# Antibody substitutions at a SnoaL-like domain

A tryptophan on a β-strand marked this site, together with histidines, arginines and a nonpolar loop. The target was a SnoaL-like domain-containing protein from Actinomycetes, and the binder was an antibody Fv. All structures and outcomes were computed, and none was measured.

Target: MTQEELLAVANAYVECYNSDDLATMKTLMSEDVEVTHHNRGVHRIGRDIVFAGKEGAAAVIPDKHFRDRRRIVAFDDVVLIEHTWAATAKADMPGFAKAGESIELELCTVMTIQDGKIVKYDDYG

Starting Fv: VH: EVQLVESGGGLVRPGRSLRLSCTVSGFTLSFLALSWVRQAPGKGLEWISFISTKQFGGTKEYAASVKGRFTISRDDSKNIAYLQMNSLKTEDTAVYYCTRFIIDIDSDGFSYGDDVWGQGTTVTVSS VL: DIQMTQSPSSLSASVGDRVTITCRTSQDTFIFLAWYQQKPGKAPKLLIFDAKVLQTGVPSRFSGSGSGTVFTLTISSLQPEDFAAYYCQQHFFGVTTFGQGTRLEIK

The predicted pose of the binder on its target:
């Protein structure tokens, strides 16, 4: 894939995430996608598994989104994004946030893309 | 290969104090949320305490059965978490487990719960 | 506080049987329910999180379902190594509650 094609897939994913378009987001991932959030110990394999856990997030952080992109780079079969993940807690999240409080994560997101689909998704931060 | 190893258990008299340690290897403790769970002989599991990640302020929570007597803490520079147990009662007799509590609140959904457990350390409170 | 009630508290079954264990919560826990297996003298092992997601390395004969206040763990074809205690846990943000446990014994 060209760098332009890689960037298009990565940008489409972020756009779908920010607009809560789960149906389109699902089409951007391979069936065997591997998702890892390294500093938080999260590791999931399989598109159905990755999407199975998303229902609860809407109840507590419905406005979750990526913002303040500082860098996007495509090389080989990879796209790297430096950006902020943000949300406002709708309810108390004991040990993490009180209702109404802002949550922010500074992330480096690395997507491996093959045949127009994300096959690996790695978050650092 | 995250590993958790509890230590500091033993036999103590009621009213005395004991400090348990949980040594973490294979992962940086400052990124972990960590729980203590106990199991009295022949009984079920009882969550007793939690400390959140450093990123979220290291906030602490306690079950009603131990609140005011137990204190959870951590030393991230040593990769060790602690459970200070004061005013021990015979009801506190149990195996004490340290657990990693995983939470992910961004793109995938929520937590794994307690995915890594230590082997436990036994506390016996007896006169 | 959220109360967690497992049913049955014990059962006997044979190798090859299909077994279902139910966990009821006193409040809506959405999908944030986990299932654990514990063998005598051993630490518990996470089987299922977020109601239905299998932990890595757990056999596919284990499955979970439910949301809200009623959740089930199913073992589709019981194996000799599955005779153990099973616990549900509401796992929302570290302030958690375990069910009282279910003992699964060989018939």
């Amino acid at each position: 894939m060209t760098q332009e094609e890689l960037l298009a897939v990565a940008n489409a994913y972020v756009e779908c995430y920010n607009s809560d378009d789960l149906a389109t987001m699902k089409t951007l991932m391979s069936e065997d996608v591997e998702v890892t959030h390294h500093n938080r110990g999260v590791h999931r394999i399989g598109r159905d598994i990755v999407f199975a856990g998303k229902e609860g997030a809407a109840a507590v952080i419905p406005d979750k989104h990526f913002r303040d992109r500082r860098r996007i780079v495509a090389f080989d079969d990879v796209v790297l994004i430096e950006h902020t993940w943000a949300a406002t807690a709708k309810a108390d999240m004991p040990g993490f946030a009180k209702a109404g409080e802002s949550i922010e994560l500074e992330l480096c997101t690395v997507m491996t893309i093959q045949d127009g689909k994300i096959v690996k998704y790695d978050d650092y931060g | 290969e995250v590993q958790l190893v509890e230590s500091g258990g033993g036999l103590v008299r009621p009213g005395r104090s004991l400090r348990l340690s949980c040594t973490v290897s294979g992962f940086t403790l400052s990124f972990l949320a960590l729980s203590w769970v106990r199991q009295a002989p022949g009984k079920g599991l009882e969550w007793i305490s939690f400390i959140s990640t450093k990123q979220f302020g290291g906030t602490k929570e306690y079950a009603a059965s131990v609140k005011g007597r137990f204190t959870i803490s951590r030393d991230d520079s040593k990769n060790i978490a602690y459970l200070q147990m004061n005013s021990l009662k015979t009801e506190d007799t149990a195996v004490y487990y340290c657990t990693r509590f995983i939470i992910d609140i961004d793109s995938d959904g929520f937590s794994y719960g307690d995915d890594v457990w230590g082997q436990g350390t036994t506390v016996t409170v007896s006169s | 506080d959220i109360q967690m009630t497992q049913s049955p508290s014990s059962l006997s079954a044979s190798v090859g049987d299909r077994v279902t264990i139910t966990c009821r919560t006193s409040q809506d826990t959405f999908i944030f329910l986990a299932w654990y297996q514990q063998k005598p003298g051993k630490a518990p092992k996470l089987l299922i999180f977020d109601a239905k997601v299998l932990q890595t390395g757990v056999p596919s004969r284990f499955s979970g379902s439910g949301s809200g206040t009623v959740f089930t763990l199913t073992i589709s074809s019981l194996q000799p190594e599955d005779f153990a205690a099973y616990y549900c846990q509401q796992h929302f943000f570290g302030v958690t509650t375990f069910g009282q446990g279910t003992r699964l014994e060989i018939k």

H: and L: mark the heavy and light chains, and unprefixed residues belong to the target. Numbering is sequential along each chain. Each variant was compared with its parent, the best design up to that point.

## CDR-H3 and the surrounding loops

The first variant combined H:F110L in CDR-H3 with L:I31L in CDR-L1. H:Phe110 had only grazed the target, while L:Ile31 lay against Gly53 and Gly56. Computationally, the variant bound better and became the parent. H:Leu110 packed on Ala57, Met93 and Phe96, and L:Leu31 met Glu55. Leucine may have fitted this nonpolar patch better than a rigid ring, although neither substitution was tested alone.

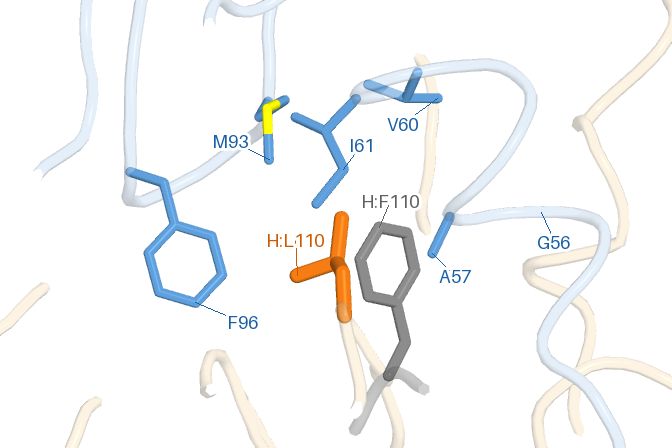
H:F110L near Ala57, Met93 and Phe96, with the old side chain gray, the new one orange and target residues blue. Dashes in these pictures mark polar contacts in a single prediction; the discussion ignores those that don't recur across predictions.

H:Y112I and L:D50L replaced a tyrosine that packed on Pro94 and Phe96 and hydrogen-bonded to the Pro94 backbone, and a CDR-L2 aspartate that skimmed Gly53. The predicted outcome was no real change, and the parent stayed. Both new residues made only marginal contact, suggesting that the tyrosine's interactions were dispensable or offset elsewhere.

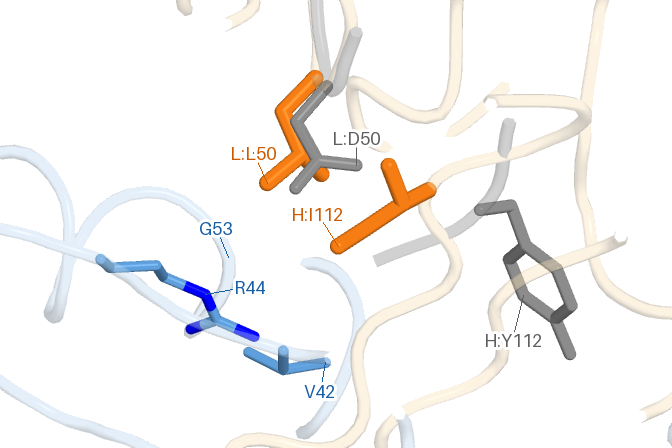
H:Y112I and L:D50L near Val42, Arg44 and Gly53, with the old binder overlaid on the new pose.

H:F56L, in CDR-H2, was paired with H:D106E. H:Phe56 had rested on Phe96, and H:Asp106 had formed a salt bridge with Arg40 near the like-charged Asp123. In the model, the pair appeared to compromise binding. H:Leu56 retained Phe96, while H:Glu106 kept the bridge and added hydrogen bonds to Tyr17, Trp85 and Tyr121. The longer acid still neighbored Asp123 and may have driven an accompanying pose shift.

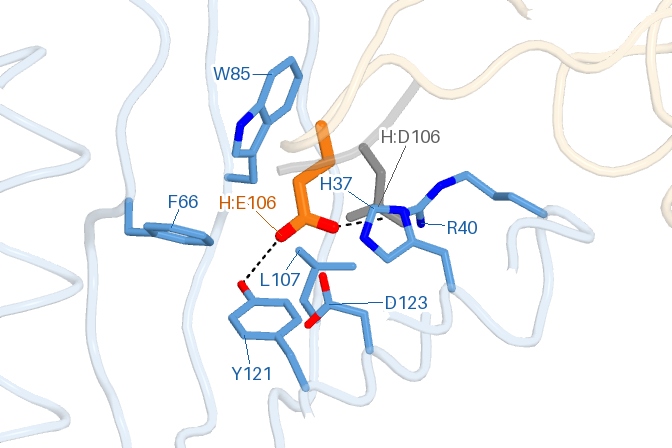
H:D106E among His37, Arg40, Trp85, Tyr121 and Asp123.

H:I102L and H:D106S altered an isoleucine lying on Gly95 and Phe96, and the same aspartate. For predicted binding, the pair was neutral and was not retained. H:Leu102 moved to Val42, while H:Ser106 hydrogen-bonded to Arg40 and, through its backbone, to Tyr17. Relief of repulsion from Asp123 may have balanced the lost salt bridge.

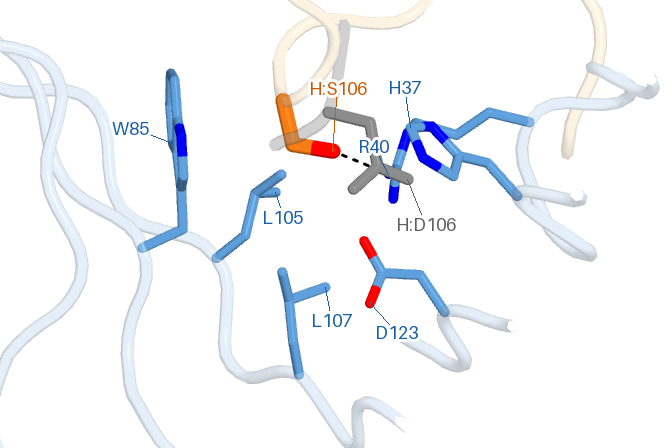
H:D106S near Arg40, Trp85 and Asp123.

## The Pro94–Phe96 loop and the Arg40–Arg44 segment

H:I102L returned with H:D108G, L:L31T and, in CDR-L3, L:G94W. H:Ile102 had touched Gly95 and Phe96, H:Asp108 had hydrogen-bonded to His37 and Lys54, L:Leu31 had met Glu55, and L:Gly94 had brushed Pro94. According to the model, binding increased, and all four were carried forward. In a shifted pose, L:Trp94 packed on Gly95 and Phe96 and hydrogen-bonded to the backbones of Pro94 and Gly95. H:Leu102 covered Gly41 and Val42, while H:Gly108 and L:Thr31 made little contact. The indole plausibly suited the loop's exposed backbone, but its contribution was not isolated.

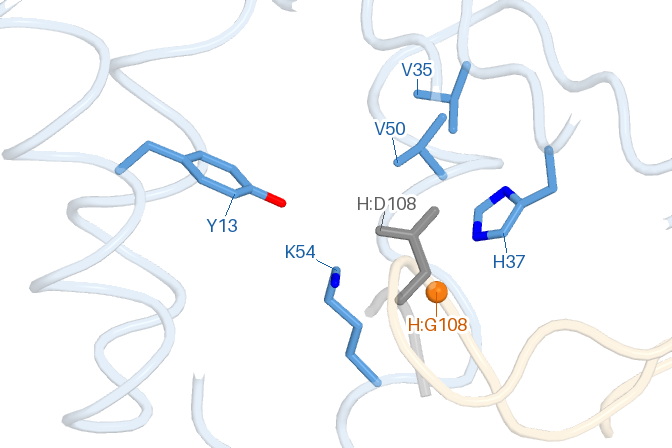
H:D108G near His37, Val50 and Lys54.

The next variant carried H:L102P, H:I105L, H:G109S and L:F92A. H:Leu102 had covered Gly41 and Val42, H:Ile105 Trp85 and Phe96, and L:Phe92 Val60, Met93 and Pro94; H:Gly109 had been peripheral. Computationally, it compared unfavorably with the parent. The pose shifted, H:Leu105 kept both aromatic partners and H:Ser109 hydrogen-bonded to Arg44. H:Pro102 lost Val42 and L:Ala92 lost most contact, so reduced nonpolar packing was a possible cause.

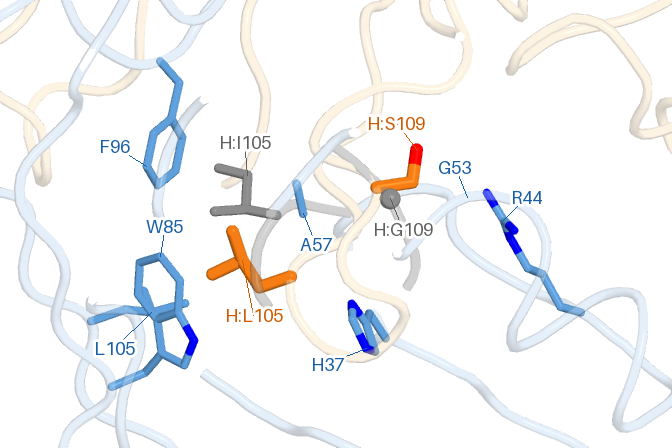
H:I105L and H:G109S near Arg44, Gly53, Trp85 and Phe96.

H:L102N and H:D106S replaced the leucine over Gly41 and Val42 and the aspartate bridging to Arg40. The computed outcome was a loss of binding. H:Ser106 hydrogen-bonded to His37, Arg40 and Asp123, but H:Asn102 scarcely reached Val42. Because serine had earlier been tolerated alongside leucine, the polar asparagine was the likelier liability.

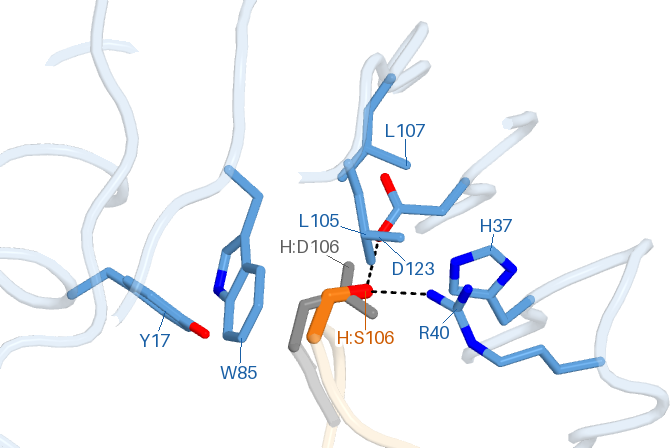
H:D106S near His37, Arg40 and Asp123.

H:D106S was then combined with H:F27G in CDR-H1, L:F30L and L:F92Y. H:Asp106 had bridged to Arg40, H:Phe27 had grazed the His38–Gly41 stretch, and both light-chain phenylalanines had packed on Val60. The set appeared neutral in the prediction, leaving the parent in place. H:Ser106 hydrogen-bonded to Arg40, H:Gly27 lost contact, L:Leu30 loosened, and L:Tyr92 kept Val60 and Pro94. The two deleted rings were probably not essential.

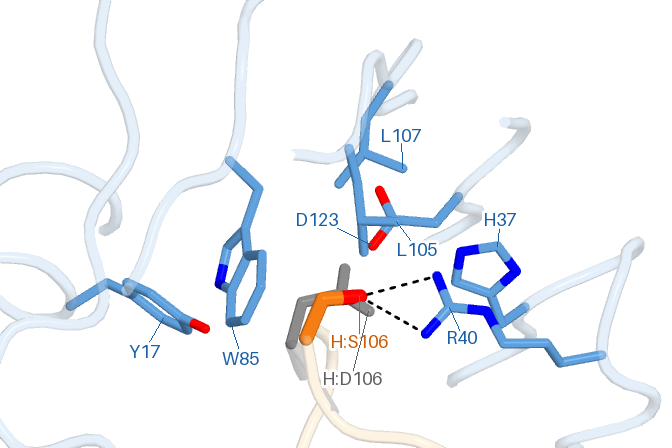
H:D106S near Tyr17, Arg40 and Trp85.

H:L102E and L:V95T again changed the leucine on Gly41 and Val42, along with a valine that packed on Pro94 and shared a backbone hydrogen bond with it. For predicted binding, the pair was strongly detrimental. H:Glu102 gained a salt bridge with Arg44, but both residues gave up their packing, and the bond to Pro94 disappeared. One ion pair apparently could not replace these contacts.

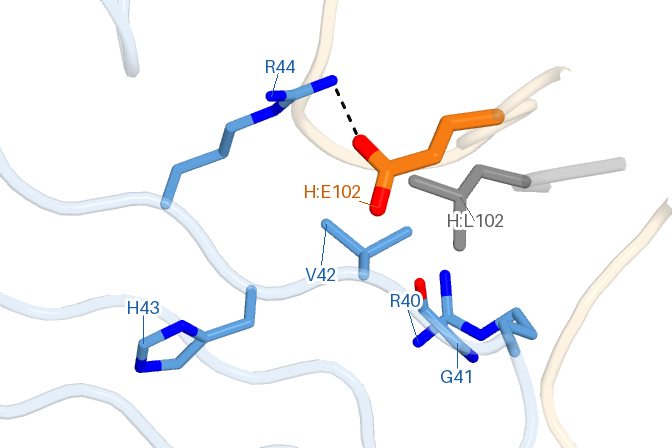
H:L102E beside Gly41, Val42 and Arg44.

H:Q55Y and H:I103W replaced a glutamine hydrogen-bonded to Arg40 and the Gly125 backbone, and an isoleucine that skimmed Arg40 and Val42. According to the model, binding was essentially unaffected, and neither was kept. H:Tyr55 made no lasting contact, whereas H:Trp103 packed on Arg40 and Phe96, so the effects may have cancelled.

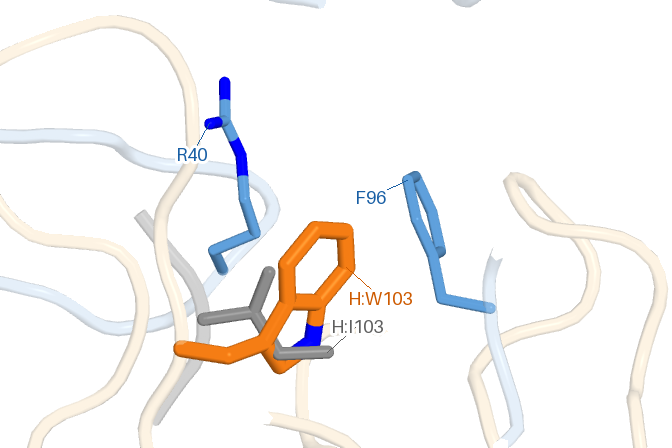
H:I103W with Arg40 and Phe96.

H:D104K and L:W94A changed an aspartate whose backbone hydrogen-bonded to Arg40, and the tryptophan on Gly95 and Phe96. Computationally, the variant bound less well than the parent. In an altered pose, H:Lys104 lay against Val42 and the like-charged Arg44, and L:Ala94 only brushed the loop. Repulsion, lost packing or both could have been responsible.

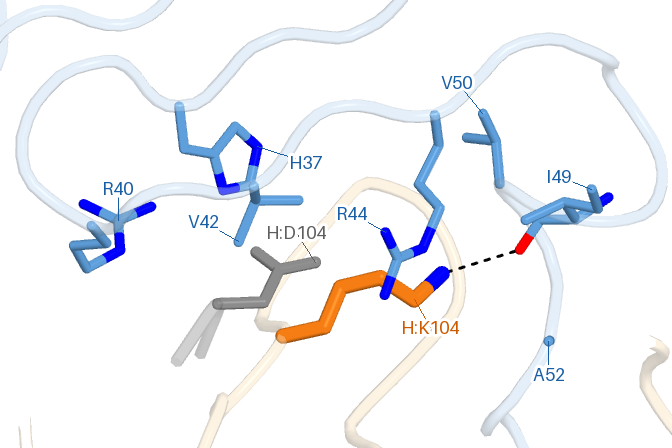
H:D104K near Arg40, Val42 and Arg44.

## The surface around Trp85

H:D106S was next paired with L:F32A. H:Asp106 had bridged to Arg40 close to Asp123, and L:Phe32 had rested on Gly56. The predicted outcome was a gain in binding, and this variant became the parent. H:Ser106 kept Trp85 and the backbone bond to Tyr17 without the charge conflict, while L:Ala32 lost contact. Earlier serine variants had not improved, so removing the ring may have mattered, but the contacts did not show why.

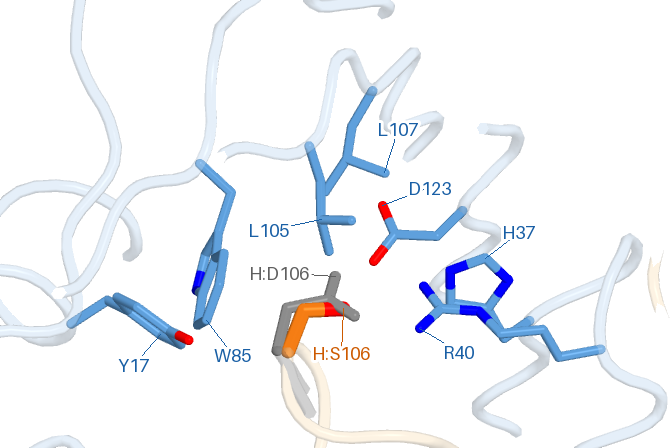
H:D106S near Tyr17, Trp85 and Asp123.

H:Q55R and H:I105F replaced a glutamine now resting on Leu105 and the isoleucine on Trp85 and Phe96. The pair appeared to weaken modelled binding. Both new residues kept the same partners, so their contacts did not explain the decline.

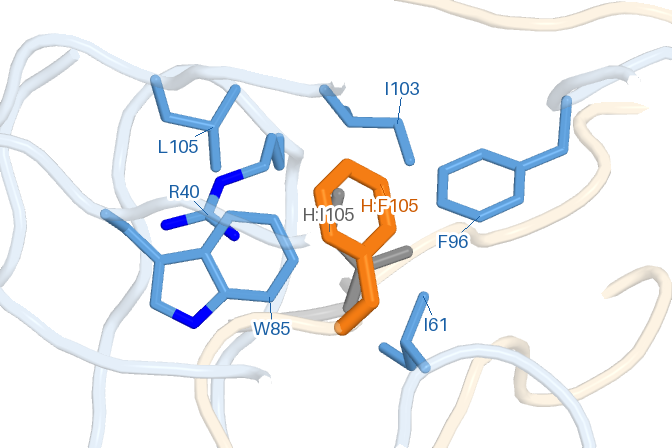
H:I105F near Trp85, Phe96 and Leu105.

H:I105F was also tried with H:I103V. H:Ile105 had packed on Trp85 and Phe96, and H:Ile103 had been marginal at Arg40 and Val42. For predicted binding, the combination was severely detrimental. H:Val103 reached Phe96 and H:Phe105 added Met93 and Leu105, while CDR-H2 lost contacts. Every variant replacing H:Ile105 had fared worse, suggesting a preference for its β-branched shape, although it was never changed alone.

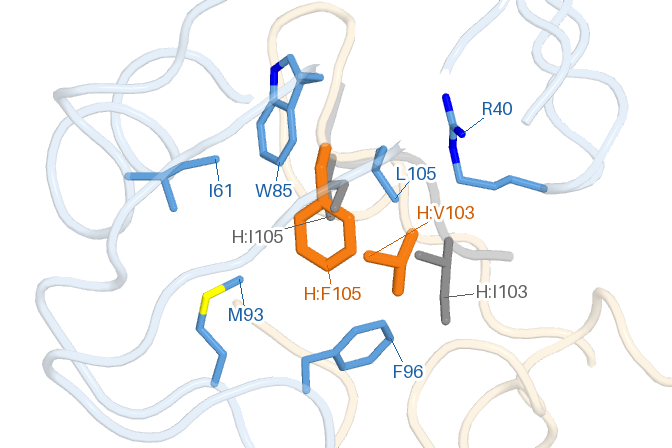
H:I105F and H:I103V near Trp85, Met93 and Phe96.

## The interface as a whole

The best design was the variant that added H:D106S and L:F32A. It also carried H:I102L, H:D108G, H:F110L, L:I31T and L:G94W relative to the start, and was predicted to bind far better, with a confidently modelled interface.

Final Fv: VH: EVQLVESGGGLVRPGRSLRLSCTVSGFTLSFLALSWVRQAPGKGLEWISFISTKQFGGTKEYAASVKGRFTISRDDSKNIAYLQMNSLKTEDTAVYYCTRFLIDISSGGLSYGDDVWGQGTTVTVSS VL: DIQMTQSPSSLSASVGDRVTITCRTSQDTFTALAWYQQKPGKAPKLLIFDAKVLQTGVPSRFSGSGSGTVFTLTISSLQPEDFAAYYCQQHFFWVTTFGQGTRLEIK

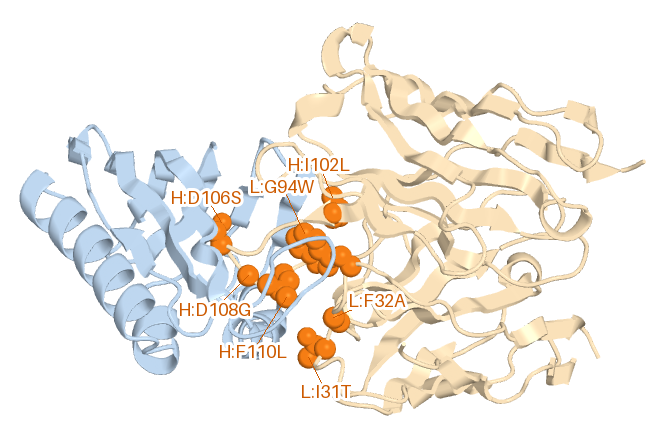
The final complex, with the target pale blue, the binder pale orange and side chains differing from the start as orange spheres.

The predictions favored an aliphatic CDR-H3: isoleucine at H:105 against Trp85 and Phe96, leucine at H:110 against Ala57, Val60 and Ile61, and leucine at H:102 beside Gly41. They also favored tryptophan at L:94 over Gly95 and Phe96, with an aromatic residue at L:92 on Val60. Small residues were accommodated at H:108 and L:32, and serine at H:106 preserved the backbone bond to Tyr17 without placing an acid near Asp123.

With the caveat that substitutions were always tested in groups, the predictions argued against polar residues or proline at H:102, leucine or phenylalanine at H:105, glutamate at H:106 and lysine at H:104 near Arg44. Extra salt bridges and hydrogen bonds did not reliably make up for lost nonpolar packing.